Edits to a minibinder against a secondary thiamine-phosphate synthase enzyme

Target, from Gammaproteobacteria (possibly one domain of the enzyme): MKIYQTTLAFHTSNRGTFNITDDIDDVIAESDISIGLCHVFCQHTSASLIVTENADPTVRQDIEYWMKKNVIDGDRNFHHNYEGDDDMSGHIRTILTETSHTLPISNGELNLGTWQGLFLYEHRIGRFNRQVIVTIQGE

Starting binder: HRRLTKKERRYARRRGLPLGAAALKEVRGRSPTDEDAPVFEEFAALMVAEVSATGLSVEEVHEQYRQRLLDRLDRHEPELAAAR

Backbone model:
Amino acid sequence: MKIYQTTLAFHTSNRGTFNITDDIDDVIAESDISIGLCHVFCQHTSASLIVTENADPTVRQDIEYWMKKNVIDGDRNFHHNYEGDDDMSGHIRTILTETSHTLPISNGELNLGTWQGLFLYEHRIGRFNRQVIVTIQGE
Amino acid sequence: HRRLTKKERRYARRRGLPLGAAALKEVRGRSPTDEDAPVFEEFAALMVAEVSATGLSVEEVHEQYRQRLLDRLDRHEPELAAAR
Repeated sequence: MKIYQTTLAFHTSNRGTFNITDDIDDVIAESDISIGLCHVFCQHTSASLIVTENADPTVRQDIEYWMKKNVIDGDRNFHHNYEGDDDMSGHIRTILTETSHTLPISNGELNLGTWQGLFLYEHRIGRFNRQVIVTIQGE
Repeated sequence: HRRLTKKERRYARRRGLPLGAAALKEVRGRSPTDEDAPVFEEFAALMVAEVSATGLSVEEVHEQYRQRLLDRLDRHEPELAAAR
């Protein structure tokens, strides 16, 4: 039983979803682990991780539409508002999605369904640096 | 053609799936289902193998093969991957 851990840095250019599945598979390859579990953890309170449909980008466009409609940037009822209109909404969006995932590894790669991708969901407008800890445990 | 590496198969899936799904939506007005998945995965692998053999982009290869993908999906033909 081996454990491998590393931190990935992503430079996001704006609010949106960024497919990181291949970046995680590259870490699995570095670990030399063929079967086990891959834990991914987003070290931020305004960016998160989602596993969602990976083939039709309009799925993620509609997810963003729903988020924008239901979590209003700069809602005048927010008390936490001095760090920009997208800060408190970013926190709420992160709570509504996931900070971490545990994903299966088989044959030295993520064992996702055909239509599943792992995405970094940047909730802030503008450029940010986001760190994701990848922990792999297996054989 | 040559056998794809594990990394190339992963990239074929990532790049080929959205192109195939977009073509299906554009021409047939539907999204892929779980039953379509084996056809899409094999088609994506064929496209990357063709990219490797020819030097064309994934997009160019997709354009050459997109109608074959769509016809196969309509029939759910199990032998698309074997017909090279």

All structures and outcomes here were computed, with designs judged at their predicted interfaces, and none was measured.

The first mutant changed Leu17 to Arg in the binder's first helix, which was predicted to be harmless but no help. Neither it nor the starting design had a reliable placement on the target, so there were no contacts to compare. The starting design remained the running best.

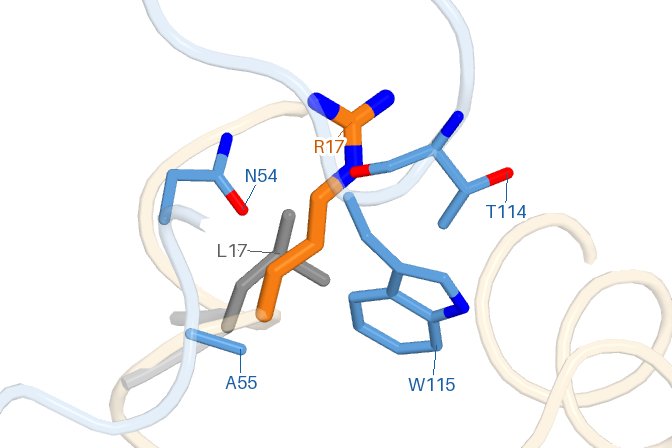
Leu17 to Arg near target Asn54, Ala55, Thr114 and Trp115, with the old side chain gray, the new one orange and target residues blue. In every panel, a dashed line is a polar contact in that particular model; the text goes by what most predictions agree on, which may be fewer bonds.

Asp34 to Gly and Phe40 to Ala, both in the binder's second helix, were together expected to hurt. The pair removed a charge and an aromatic ring, but with the binder's placement still uncertain, no lost contact could be identified.

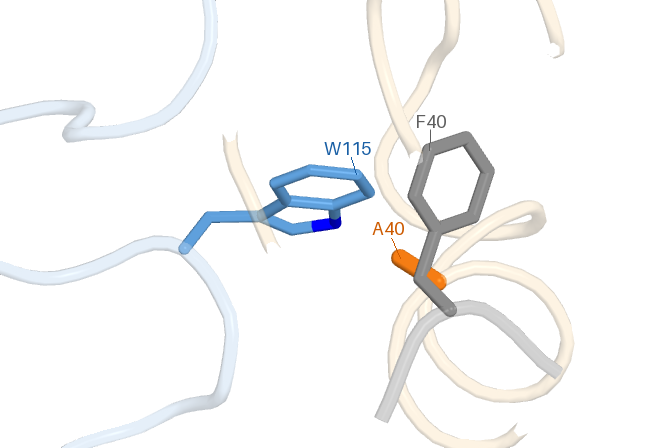
Phe40 to Ala, with target Trp115.

A mutant combining Lys7 to Met, Leu17 to Phe and Phe40 to Glu came out behind in the prediction. It made the first helix more hydrophobic and the second more acidic without settling on the target.

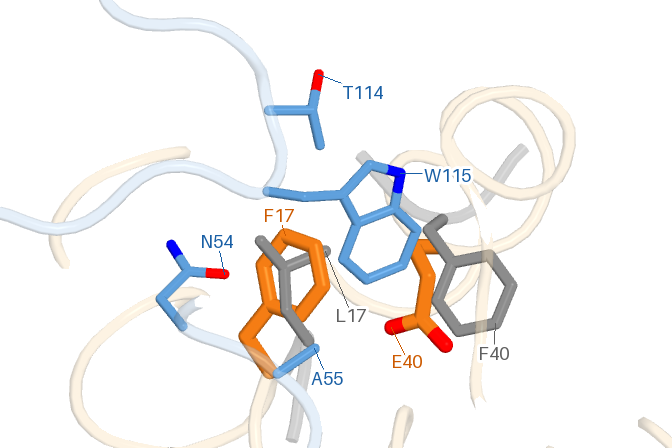
Leu17 to Phe and Phe40 to Glu, with target Asn54, Ala55, Thr114 and Trp115.

For Leu17 to Met, Ala21 to Val and Ala37 to Tyr, the predicted effect was negative. Both alanines gave way to bulkier residues, though no dependable model of the complex showed whether crowding was the cause.

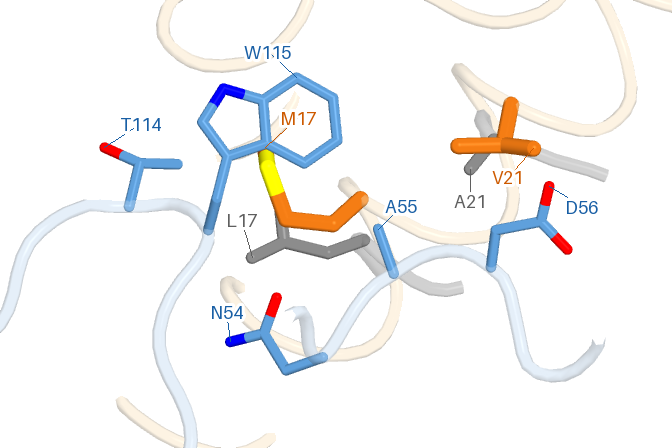
Leu17 to Met and Ala21 to Val, with target Asn54, Ala55, Asp56, Thr114 and Trp115.

Ala37 to Asp, alone, was predicted to be harmful. Aspartate adds a negative charge and suits helices less well than alanine, but there were no trustworthy contacts to test either explanation.

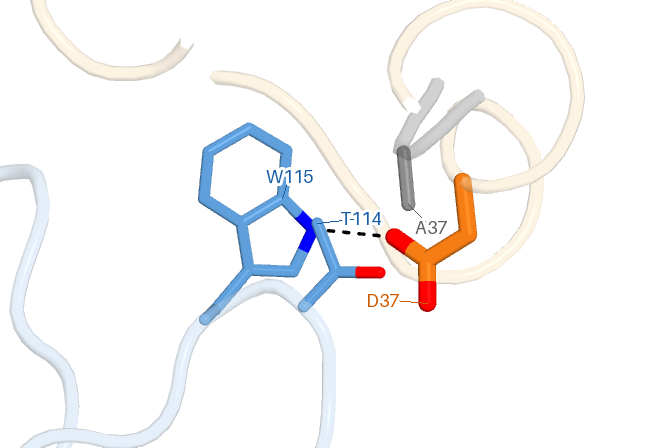
Ala37 to Asp, with target Thr114 and Trp115.

Lys6 to Asn, Arg10 to Glu and Arg14 to Lys were jointly expected to hurt. They reduced the first helix's positive charge, a plausible drawback against acidic target surfaces, although the binding arrangement remained unresolved.

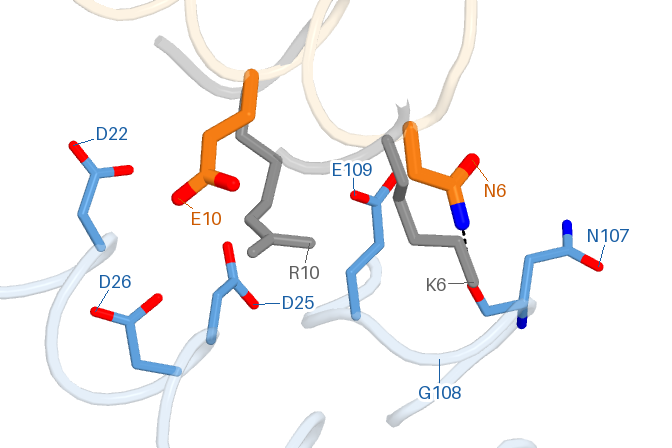
Arg10 to Glu and Lys6 to Asn, with target Asp22, Asp25, Asp26 and Glu109.

Pairing Arg14 to Glu with Leu17 to Lys gave a negative predicted effect. One charge on the first helix was reversed and another added a turn away, with no credible interface to explain the result.

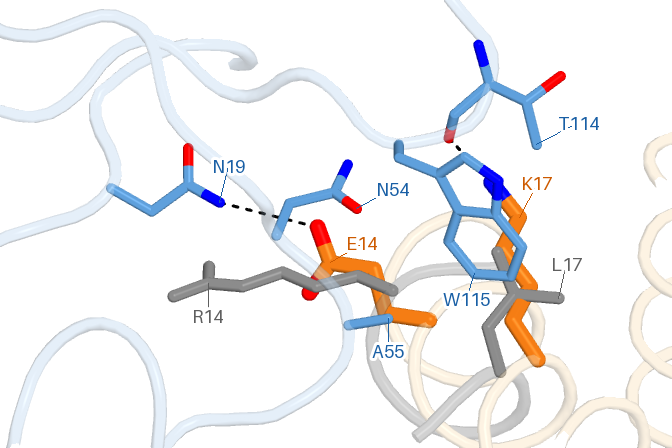
Leu17 to Lys and Arg14 to Glu, with the old binder laid onto the new pose near target Asn54, Ala55, Thr114 and Trp115.

Lys25 to His came out behind in the prediction. A long, positive side chain in the first helix became a shorter, mostly neutral one, and the binder still lacked a clear site.

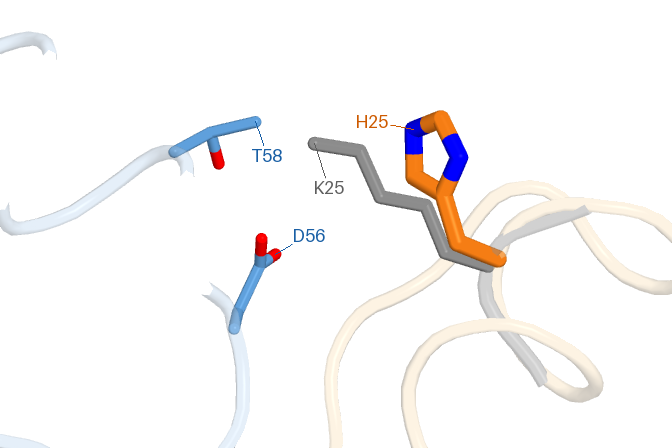
Lys25 to His, with target Asp56 and Thr58.

Tyr11 to Trp together with Glu41 to Pro was predicted to be harmful. Proline may have disturbed the second helix, but the two edits were not separated and the placement stayed doubtful.

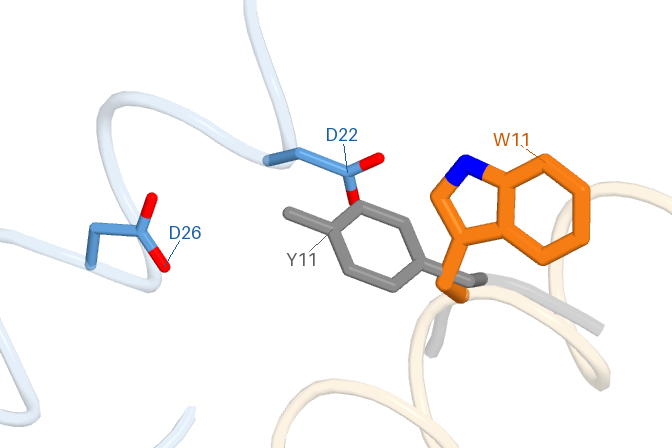
Tyr11 to Trp, with target Asp22 and Asp26.

The combination of Tyr11 to His, Arg13 to Met and Ala21 to Gln, all in the first helix, was expected to hurt. It too yielded no reliable contacts from which to draw a reason.

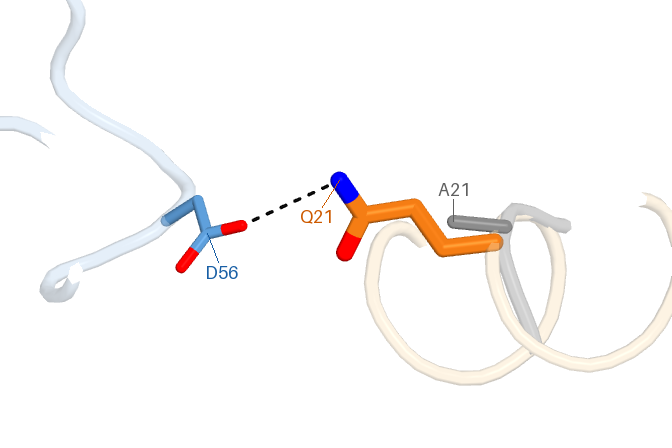
Ala21 to Gln, with the old binder laid onto the new pose near target Asp56.

Tyr11 to Arg was predicted to be helpful. The binder now took up a well-defined position, with Arg11 resting against target Asp22 and forming salt bridges to it and to Asp26. These aspartates lie a turn apart on a target helix, and a long, positive side chain can reach both, which probably helped fix the binder in place. This mutant became the running best.

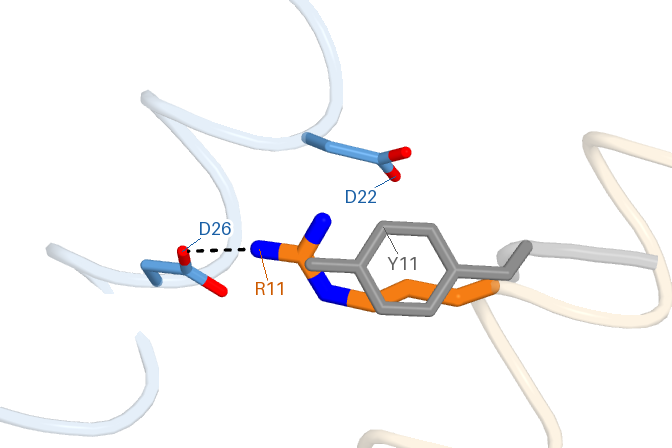
Tyr11 to Arg, with target Asp22 and Asp26.

Arg10 to Asn, next door in the first helix, had a negative predicted effect. Arg10 had made salt bridges to target Asp22, Asp25 and Asp26 and lain against Asp25 and Glu109. Asparagine only grazed the latter two, apparently lacking both the reach and the charge for this acidic patch. Arg10 was kept.

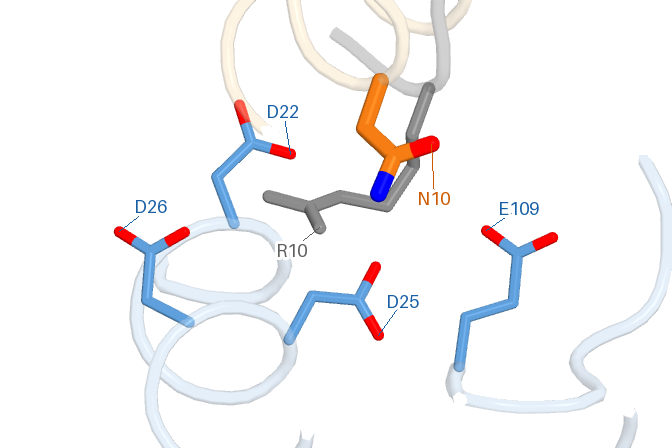
Arg10 to Asn, with target Asp22, Asp25, Asp26 and Glu109.

Arg14 to His with Pro18 to Leu came out ahead in the prediction. Arg14 had leaned on target Thr21 and formed salt bridges with Asp22 and Asp25, whereas His14 made a hydrogen bond to Asp22. Pro18 had merely brushed target Asn54 and Ala55, while Leu18 sat against Asn54. Elsewhere, binder Arg10 stopped packing against target Glu109. Leucine's longer reach and better fit in a helix may have outweighed the lost salt bridges, but neither edit was tested alone. Both entered the running best.

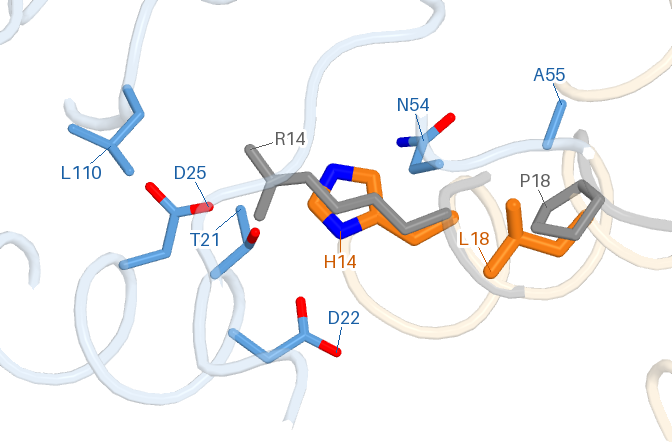
Arg14 to His and Pro18 to Leu, with target Thr21, Asp22, Asp25, Asn54 and Ala55.

Ala21 to Met plus Asp34 to Trp was expected to hurt badly. Ala21 had fitted against target Ala55, and Asp34 had been at the fringe of target Trp115. With both enlarged, the binder lost its defined position. There may have been too little room beside these target loops, though either edit could have been responsible.

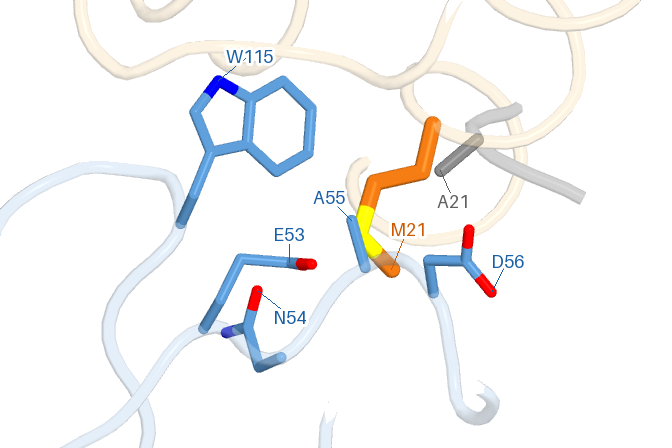
Ala21 to Met, with the variant laid onto the earlier design's pose near target Asn54, Ala55, Asp56 and Trp115.

For Leu17 to Arg with Phe40 to Met, the predicted effect was strongly negative. Leu17 had rested on target Thr114 and Phe40 on target Trp115, and the mutant could no longer be placed reliably. A charge at a nonpolar contact and the loss of an aromatic ring were both possible causes. The earlier neutral result for Leu17 to Arg offered little guidance, since that design had no defined interface to lose.

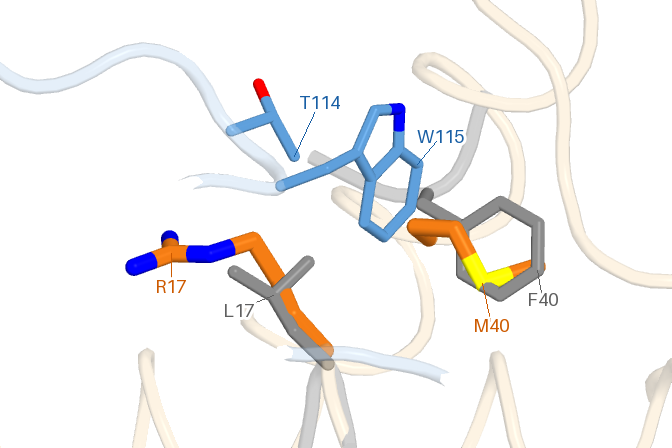
Leu17 to Arg and Phe40 to Met, with target Thr114 and Trp115.

Glu41 to Gln, in the second helix, was expected to help. Glutamine kept the hydrogen bond to target Thr114 but lost glutamate's packing against it. In the first helix, binder Arg10 regained its contact with target Glu109 while giving up its salt bridge to Asp25, Arg13 formed a salt bridge with Glu109, and His14 settled against target Asp22. Shedding a negative charge while keeping the hydrogen bond may have suited this acidic site. Gln41 joined the running best.

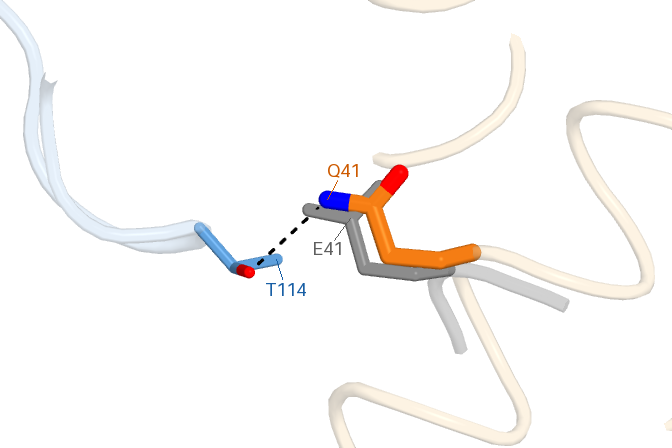
Glu41 to Gln, with target Thr114.

Phe40 to Asn came out far behind in the prediction. Asparagine still lay against target Trp115, and binder Ala21 shifted its contact from target Ala55 to Trp115. A small polar group may have covered the tryptophan less well than a ring in this design, but the contacts did not explain so large a drop. The running best was unchanged.

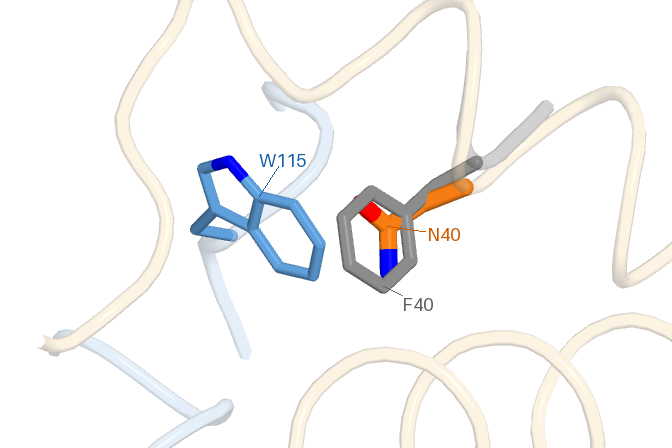
Phe40 to Asn, with target Trp115.

Lys7 to Val, early in the first helix, was predicted to be harmless, with no clear gain. Lysine had lain along target Asp26 and formed a salt bridge with it, while valine only skimmed Asp26 and Ala29. That bridge seemed dispensable, perhaps because binder Arg10 and Arg11 also served this acidic patch. The edit was not adopted at this step.

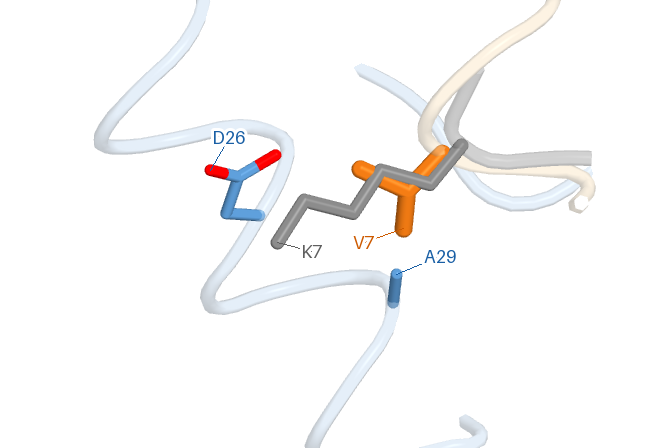
Lys7 to Val, with target Asp26 and Ala29.

Lys7 to Val, Gly16 to Leu and Phe40 to Asn together had a positive predicted effect. Val7 again gave up the salt bridge to target Asp26, Asn40 stayed against target Trp115, and binder position 16 had no lasting target contact as either residue. Binder Leu17 gained packing against Trp115, and Gln41 against target Thr114. This was surprising, since Val7 alone had been neutral and Asn40 alone strongly unfavorable. Replacing a flexible glycine may have steadied the first helix and repositioned Leu17, but Gly16 to Leu was never tested alone, so the gain belonged to the combination. All three edits were carried forward.

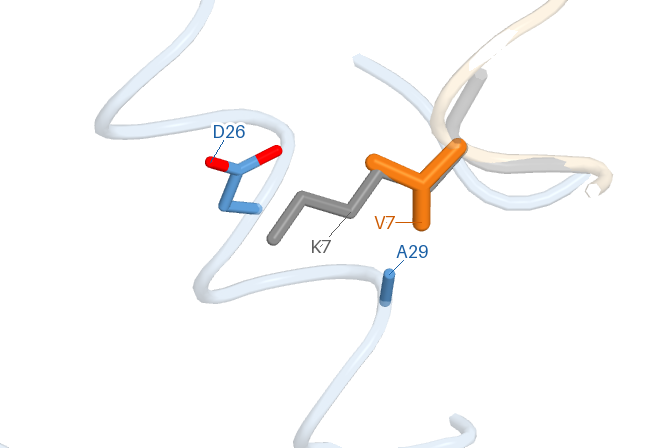
Lys7 to Val, with target Asp26 and Ala29.

That mutant was the best design overall, far ahead of the start in the prediction and with a confidently modelled interface. It carried Lys7 to Val, Tyr11 to Arg, Arg14 to His, Gly16 to Leu, Pro18 to Leu, Phe40 to Asn and Glu41 to Gln.

Final binder: HRRLTKVERRRARHRLLLLGAAALKEVRGRSPTDEDAPVNQEFAALMVAEVSATGLSVEEVHEQYRQRLLDRLDRHEPELAAAR

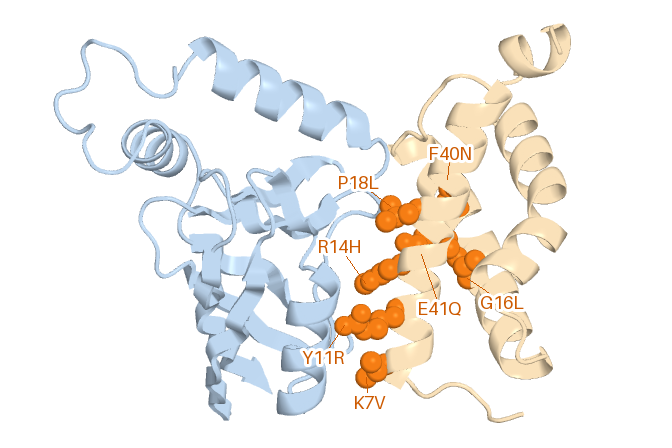
The whole final complex, with the target pale blue, the binder pale orange and side chains that differ from the start as orange spheres.

The predictions favored long, positive side chains facing the target's acidic patch of Asp22, Asp25, Asp26 and Glu109. Arginines at binder positions 10 and 11 had the clearest support, accompanied by Arg13 bridging to Glu109 and His14 hydrogen bonding to Asp22. A positive charge at binder position 7 appeared optional.

Around the target's loops, the favored design used mostly uncharged packing: binder Leu17 on target Thr114 and Trp115, Leu18 on Asn54, Ala21 and Pro32 on Ala55 and Trp115, and Ala37 on Thr114. Polar contacts completed it, with binder Lys25 and Ser31 engaging target Asp56 and Thr33 making a backbone hydrogen bond to Trp115. At binder position 41, a neutral hydrogen-bonding partner for target Thr114 was preferred to an acidic one.

The predictions argued against a short, neutral residue at binder position 10 and, from paired edits only, against bulk at 21 and 34 or Arg17 with Met40. Phenylalanine at binder position 40 was best left in place unless other edits accompanied its replacement, since asparagine there was favored only alongside Val7 and Leu16.